The target is the ribonuclease P protein component of Buchnera aphidicola.

Target sequence: MIFENSNSLVKNTFSLQKKKKIINLVEFDYVFQQPKIVKNLYFTLFSRKNFLNYSRLGILVNKKNIKYAYCRNYIKRIIKEKFRIYQHQLLFLDFIIVVKKIIVFKKKKFIKNLEELWFFSYNFLLD

Starting binder sequence: NEDEDEDDDSPASRELMRRVSRMMRPLFRRMKRLARQLQEVRRQLRAAAGGPAAERRRLRRRRRAIEREMRRIFRIGRRVLALV

The predicted pose of the binder on its target:
């Protein structure tokens, strides 16, 4: 049994592929034209249906809201990690997460609010 | 009522977050399945417009059942996340 095949398969299943990232102005503008919007303590989520068979993620962490680059990078890493874990279970939407100003950072609360954001995006379907 | 005494990066905190994640993953999977079923029943209702009333009633009951189950799963997810 080849150990490398098992590791490779696991990585491919849960890796965050480059195509699933929203990074250019055209992609951001697409979502912002007609978004569904959800807000909580840490985030504003903009989402819009795409015509792909996977979800995409864009992250906006404004220097005005989060002053230090290392903090912004850390926040982006947490968000990407959680998106990677759930990516196959999300609706086929483009998601843009805008990080609000954070006065006191508590990692558990941050992650809780992040999971709430995606889980309750399914509410878009109930009305 | 917030719990401000916990060590945010302790072994216990990391274990709690792992446990919450394990409980949430199947809820995400179930919600996706229900969302697909809801989209399909909505398609069937559009196709049944102007058709037999009994079929439309059956489809509306199916839709409401799916929506009720989604709301139940939301409540479970909310309780799991409240552990944090």
């Amino acid at each position: 049994m080849i150990f490398e095949n098992s590791n490779s398969l696991v990585k491919n299943t849960f890796s965050l592929q480059k195509k699933k990232k929203i990074i250019n102005l055209v992609e951001f503008d697409y979502v912002f034209q007609q978004p569904k919007i959800v807000k909580n303590l840490y985030f504003t989520l903009f989402s819009r249906k795409n015509f792909l068979n996977y979800s995409r993620l864009g992250i906006l962490v404004n220097k005005k809201n989060i002053k230090y680059a290392y903090c912004r990078n850390y926040i982006k890493r947490i968000i990407k990690e959680k998106f990677r874990i759930y990516q196959h279970q999300l609706l086929f939407l483009d998601f843009i997460i805008v990080v609000k100003k954070i006065i006191v950072f508590k990692k558990k609360k941050f992650i809780k609010n992040l999971e709430e954001l995606w889980f309750f995006s399914y509410n878009f379907l109930l009305d | 009522n917030e719990d401000e005494d916990e060590d945010d990066d302790s072994p216990a905190s990391r274990e709690l977050m792992r446990r919450v994640s394990r409980m949430m993953r199947p809820l995400f999977r179930r919600m996706k399945r229900l969302a697909r079923q809801l989209q399909e029943v909505r398609r069937q209702l559009r196709a049944a417009a102007g058709g037999p009333a009994a079929e439309r009633r059956r489809l509306r009951r199916r839709r409401r059942a799916i929506e009720r189950e989604m709301r139940r799963i939301f409540r479970i997810g909310r309780r799991v996340l409240a552990l944090v």

Every structure and every effect on binding described here is computed, not measured.

Could R25E/F28M boost the binder's predicted affinity? Binder Arg25 rests on target Ile85, while binder Phe28 sits among target Tyr86, Gln89, Leu90, Trp118 and Phe119.

Result: No, it likely reduces binding. Glu25 only grazes target Gln89, and Met28 keeps just Gln89 and Phe119. Removing the ring from a largely aromatic pocket is a plausible cause, though the charge reversal may contribute.

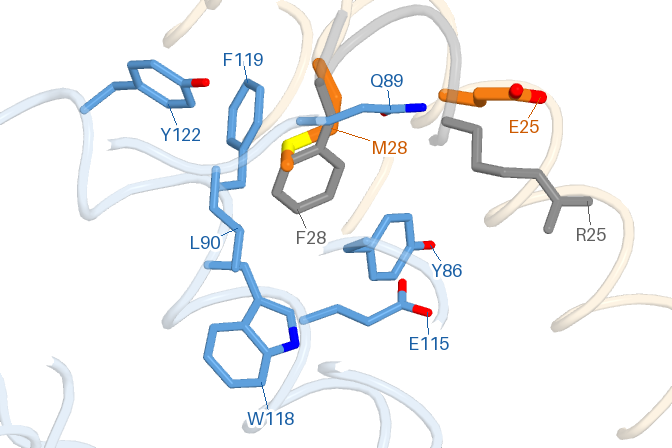
R25E/F28M near target Tyr86, Gln89, Trp118 and Phe119, with old side chains gray, new ones orange and target residues blue. Throughout, dashed lines are the polar contacts of just the one model drawn; only those that persist from model to model count as bonds in the text.

Is the S21Y/K32S design predicted to bind more tightly than the starting one? In binder helix 2, Ser21 brushes target Tyr86, while Lys32 contacts target Gln89 and hydrogen-bonds to the His88 backbone.

Result: No, about as tightly in the prediction. Tyr21 reaches target Ile111 and Glu115, while Ser32 keeps Gln89 but loses the hydrogen bond. Gain and loss may cancel.

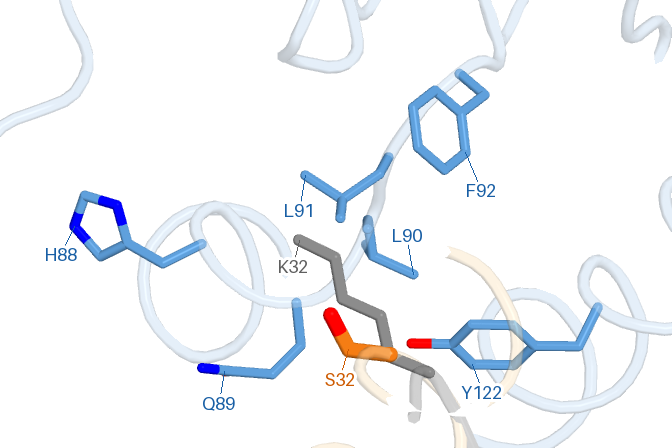
K32S beside target His88, Gln89 and Leu90.

How does K32R change predicted binding? It replaces the same binder lysine, which engages target His88 and Gln89.

Result: It leaves predicted binding essentially as is. Arg32 preserves both interactions and also touches target Phe92, so one long, positive side chain seems to stand in for the other.

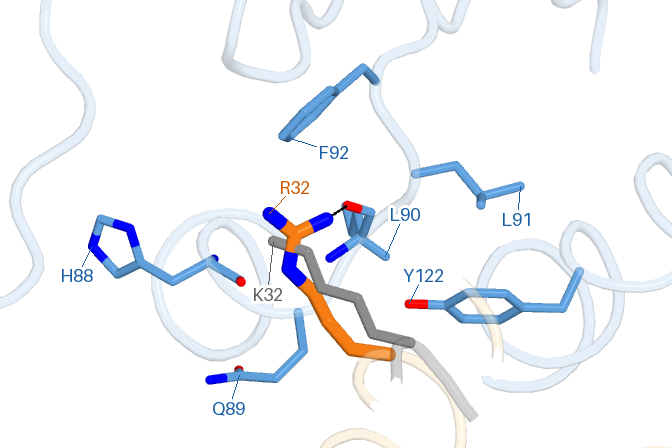
K32R with target His88, Gln89 and Phe92.

Could S13G/I73T strengthen modelled binding? Binder Ser13, in helix 2, hydrogen-bonds to target Lys108, and binder Ile73, in helix 3, skims target Phe119.

Result: No, binding likely stays level. Gly13 loses the hydrogen bond and Thr73 remains marginal, while the backbone of binder Leu81 gains a bond to target Lys112. Neither original side chain appears essential.

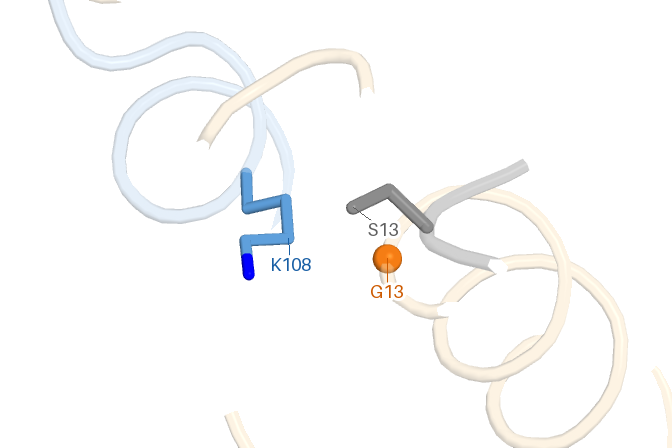
S13G next to target Lys108.

Does I73V/V84D give a tighter predicted complex? Binder Ile73 has only its glancing contact with target Phe119, while Val84, the binder's last residue, lies against target Lys108 and Lys112.

Result: No, predicted binding is far weaker, and the binder cannot be placed reliably. Since the design with Thr73 holds level, suspicion falls on Asp84, although it is not tested alone. Valine may suit the lysines' hydrocarbon stems better than a charged group does.

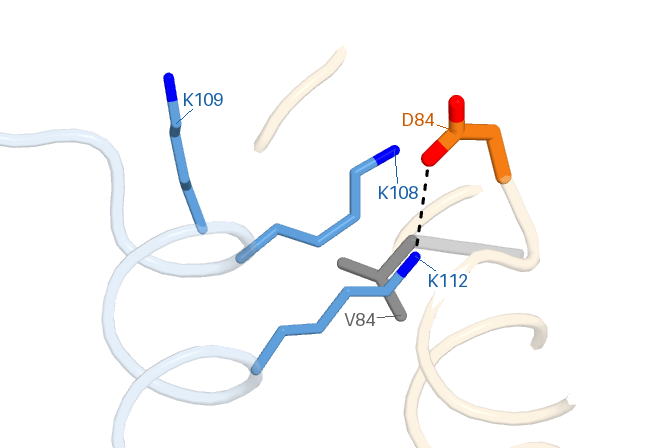
V84D with target Lys108, Lys109 and Lys112.

What does E6D do to computed binding? Binder Glu6, in the acidic first helix, has no stable partner on the target.

Result: Computed binding is about the same. Asp6 forms a salt bridge with target Lys106, but such a pair may be worth little at the interface's edge, where water competes for both charges.

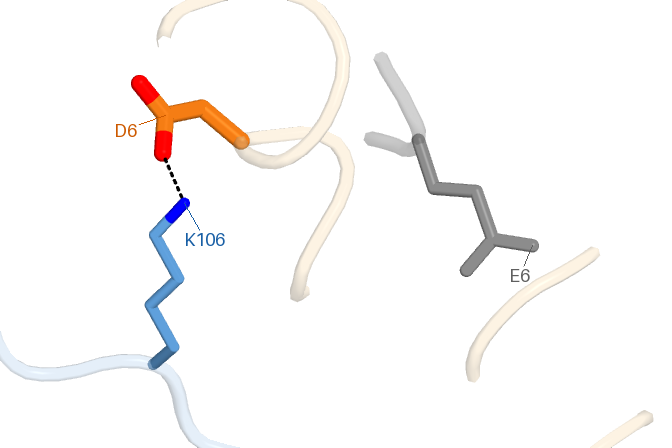
E6D near target Lys106, with the old binder laid onto the new pose.

Could E4Q raise the expected affinity? Binder Glu4, also in helix 1, makes no lasting contact with the target.

Result: No, affinity is expected to stay level. Gln4 finds no partner either, which suggests that this charge matters little.

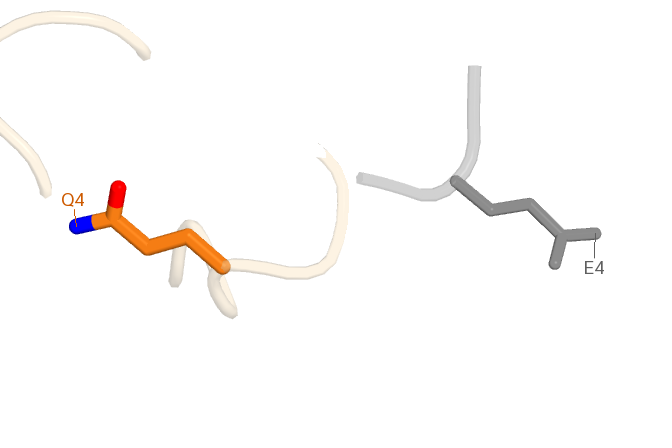
E4Q with the old binder laid onto the new pose and no target residue close enough to draw.

Is the F28Y design predicted to hold the target more tightly? Binder Phe28 occupies the pocket formed by target Tyr86, Gln89, Leu90, Trp118 and Phe119.

Result: No, its predicted hold is much the same. Tyr28 keeps all those contacts and adds a hydrogen bond to target Glu115. The ring probably does the work, with the new bond merely repaying the cost of taking a hydroxyl out of water.

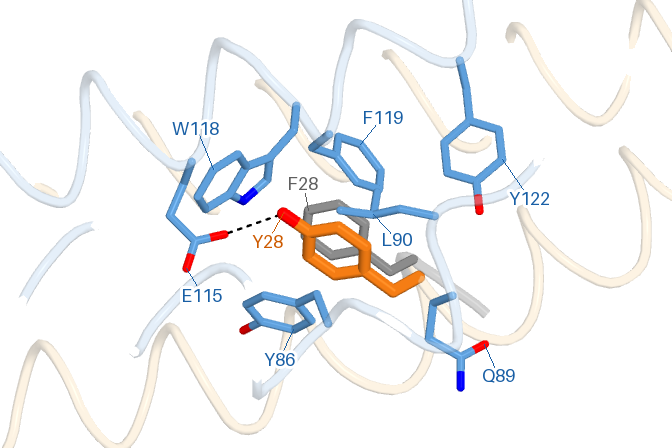
F28Y among target Tyr86, Glu115, Trp118 and Phe119.

How does F74L alter the predicted binding of the still unchanged starting design? Binder Phe74, in helix 3, spreads across target Phe119, Phe120, Tyr122, Asn123 and Leu126.

Result: It boosts predicted binding, and F74L is carried forward. Leu74 touches only target Phe119 and Phe120, while binder Met31 now reaches Phe119. The smaller side chain may let the helices settle better, but the contacts alone do not explain the gain, since that Met31 contact also appears in designs that stay level.

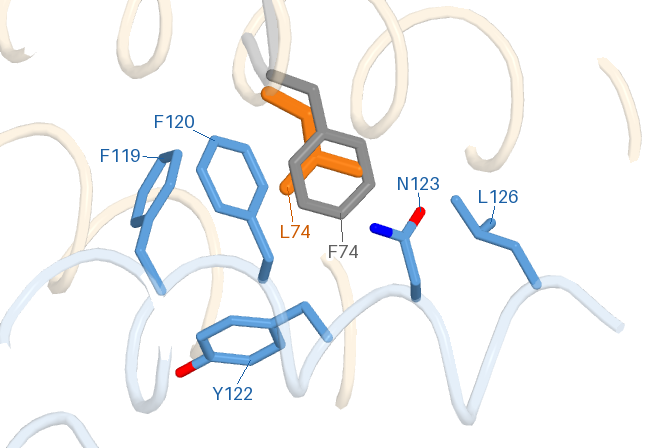
F74L against target Phe119, Phe120, Tyr122 and Leu126.

Could adding E67Q boost the predicted affinity of the F74L design? Binder Glu67, in helix 3, leans on target Leu126.

Result: No, binding likely stays level, and the edit is not kept. Gln67 retains the contact, and both it and binder Arg42 hydrogen-bond to the backbone of target Leu126. Bonds so near the target's chain end may be too exposed to help.

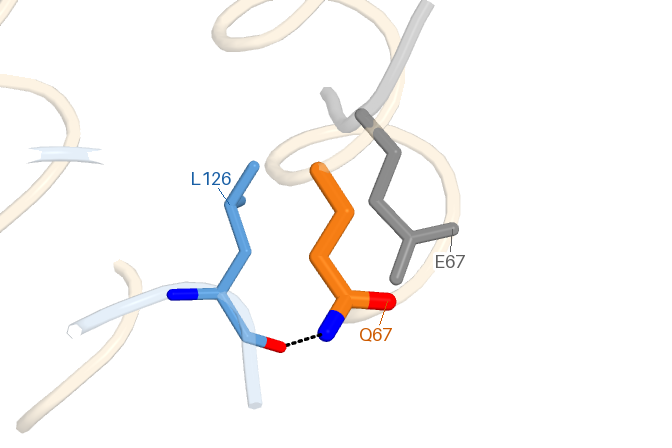
E67Q beside target Leu126.

Does the R25M design bind more tightly in the model than the best design so far? With Leu74 in place, binder Arg25 only grazes target Ile85 and Tyr86.

Result: Yes, it is predicted to bind more tightly, and R25M joins F74L. Met25 settles against both residues, and binder Arg42 gains a salt bridge with target Asp127. A flexible, nonpolar side chain probably suits this hydrophobic patch better than a charged one.

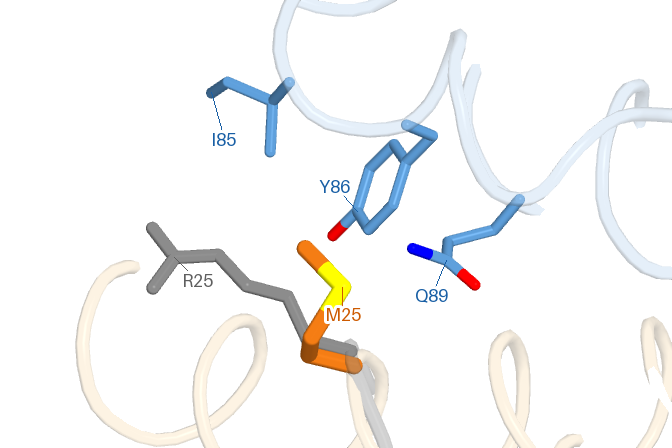
R25M with target Ile85, Tyr86 and Gln89.

How does D8E/L81F affect predicted binding? Binder Asp8 touches target Lys106 and Lys107 and hydrogen-bonds to the backbone of Lys107 and Lys108. Binder Leu81, in helix 3, rests on target Glu115 and Glu116.

Result: It leaves predicted binding about as is, so neither edit is kept. Phe81 extends its packing to target Lys112, Phe119 and Phe120, but Glu8 has no stable contact. A gain at one end of the binder may offset a loss at the other.

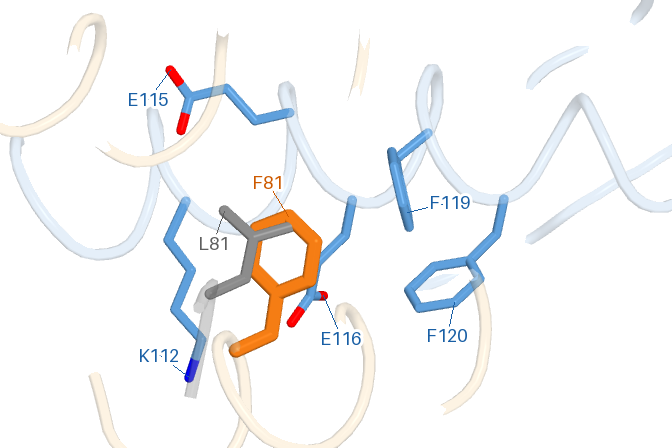
L81F among target Lys112, Glu115, Glu116, Phe119 and Phe120.

Could L27M improve the computed affinity? Binder Leu27, in helix 2, presses against target Phe119.

Result: No, it likely reduces binding. Met27 still touches Phe119, but contacts shift elsewhere: binder Arg29 leaves target Gln89, and binder Arg42 loses its salt bridge. Leucine's branched shape may seat the helix better than methionine's more flexible chain.

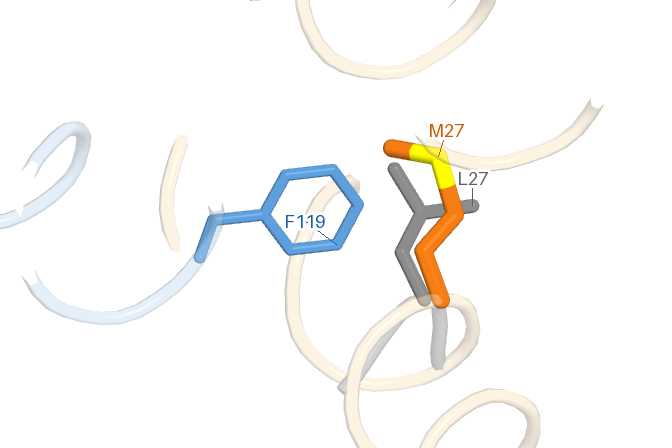
L27M against target Phe119.

Is M17D/L27W expected to bind more tightly than the best design so far? Binder Met17, in helix 2, lies on target Lys108 and Ile111, and binder Leu27 on target Phe119.

Result: No, it is expected to bind far less tightly. Asp17 keeps Ile111 and forms a salt bridge with target Lys82, but sits close to the like charge of target Glu115. Trp27 still meets Phe119, while binder Asp8 loses its bonds to the target backbone. Charge repulsion, tryptophan's bulk or both could be responsible.

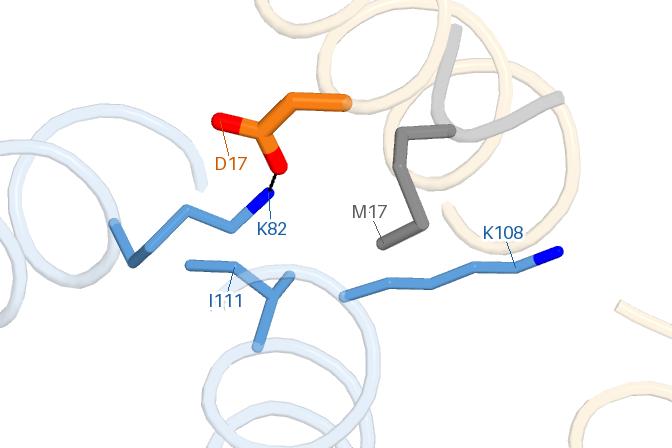
M17D near target Lys82, Lys108 and Ile111.

What is the predicted effect of L27V/L38I? Binder Leu27 contacts target Phe119, and Leu38, farther along the same helix, just reaches target Leu125 and Leu126.

Result: It sharply erodes predicted binding. Val27 stays on Phe119, Ile38 has no steady partner, and binder Asp8 loses its bond to target Lys108. Both new residues branch next to the backbone, which suits a helix less well than leucine does and may disturb its fit. Their effects cannot be separated here.

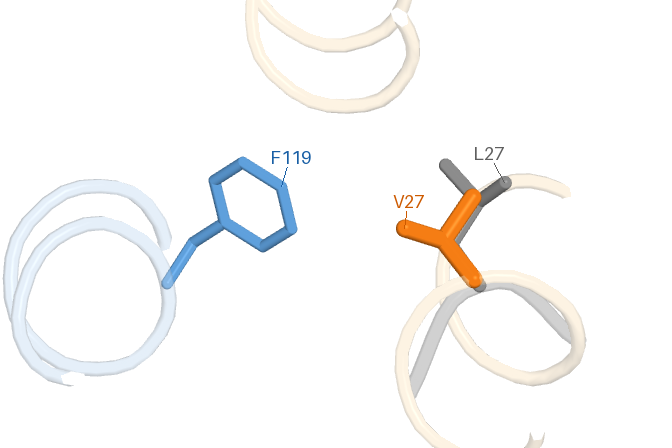
L27V next to target Phe119.

Could M31K boost modelled affinity? Binder Met31, in helix 2, nestles against target Phe119 and Tyr122.

Result: No, it likely reduces binding severely, and no dependable bound arrangement emerges. Lysine is similar to methionine in length, so the probable problem is burying a charge against these aromatic rings.

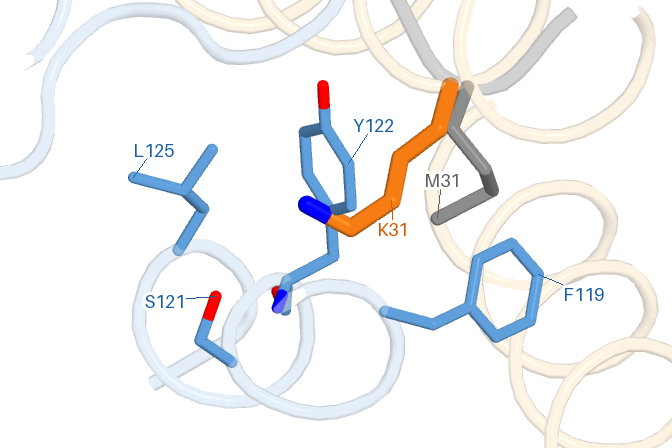
M31K laid onto the earlier design's pose, near target Phe119, Ser121, Tyr122 and Leu125.

Is the D8E/R36D design predicted to bind more tightly than the best design so far? Binder Asp8 holds the target's Lys106 to Lys108 stretch, and binder Arg36, in helix 2, touches target Leu91.

Result: Yes, predicted binding is tighter, and both edits are kept. Glu8 retains contact with target Lys106 and a bond to the Lys107 backbone. Asp36 has no stable target contact, while binder Lys32 trades its bond to target His88 for packing against Leu90 and Phe92. The contacts offer no clear explanation. A more negative binder may suit this lysine-rich target, but neither edit is tested alone.

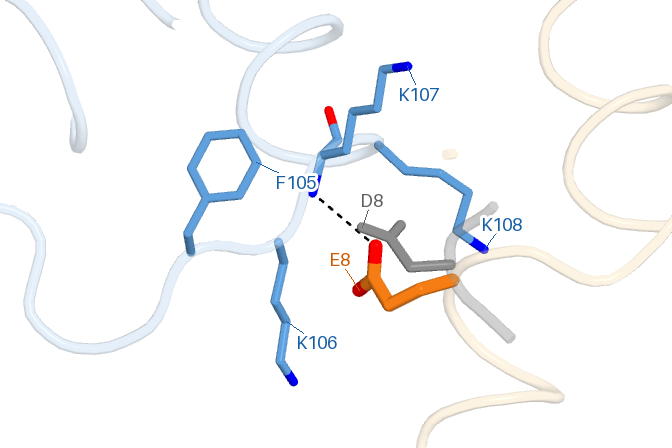
D8E beside target Phe105, Lys106, Lys107 and Lys108.

How does D7Q/G77M change computed binding? Binder Asp7, in helix 1, has no regular target partner, while binder Gly77, in helix 3, lies just within reach of target Phe119 and Phe120.

Result: It greatly erodes computed binding, and the edits are dropped. Gln7 remains unengaged. Met77 meets target Phe119, but binder Leu27 and Met31 both lose that ring. The added side chain may intrude on space that glycine leaves open, though a role for D7Q cannot be excluded.

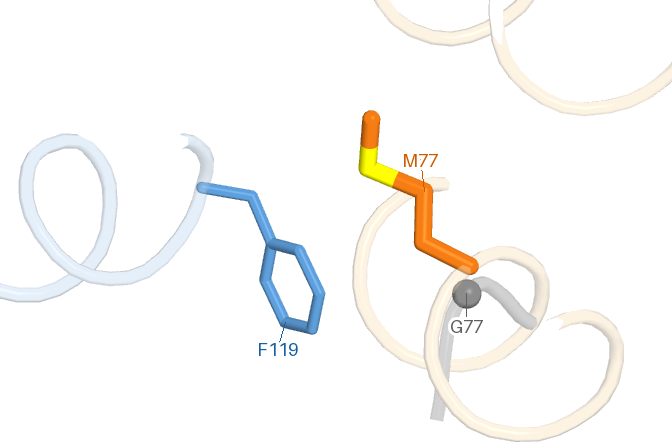
G77M against target Phe119.

The best design overall carries D8E/R25M/R36D/F74L. It is predicted to bind far better than the starting design, with a confidently modelled interface.

Final binder sequence: NEDEDEDEDSPASRELMRRVSRMMMPLFRRMKRLADQLQEVRRQLRAAAGGPAAERRRLRRRRRAIEREMRRILRIGRRVLALV

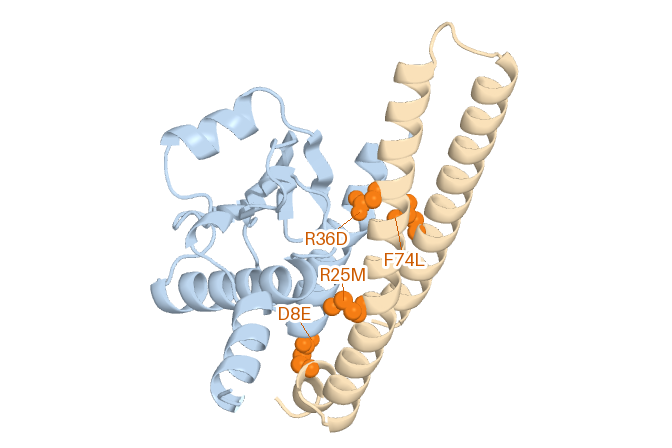
The whole final complex, with the target pale blue, the binder pale orange and the side chains that differ from the start as orange spheres.

The predictions favor a closely fitted nonpolar surface around target Phe119 and its neighbors Phe120 and Tyr122. On the binder, that means Met24, Leu27 and Met31, with leucine rather than phenylalanine at 74 and probably glycine at 77. Binder position 28 is best served by an aromatic ring, phenylalanine or tyrosine, in the pocket beside target Tyr86 and Trp118, and position 25 by methionine against target Ile85 and Tyr86.

Around this core, the favored design has an acidic residue at binder position 8 by the target's lysine stretch, aspartate at 36, and nonpolar Met17 and Val84 against target Lys108. Binder positions 4, 6, 32 and 67 tolerate the polar swaps tried, and extra hydrogen bonds or salt bridges there bring no clear predicted gain.

The predictions argue against lysine at binder position 31 and against replacing Leu27, even with another hydrophobic residue. With less certainty, because the edits come in pairs, they also discourage acidic residues at binder positions 17, 25 and 84, loss of the ring at 28, and bulk at 77.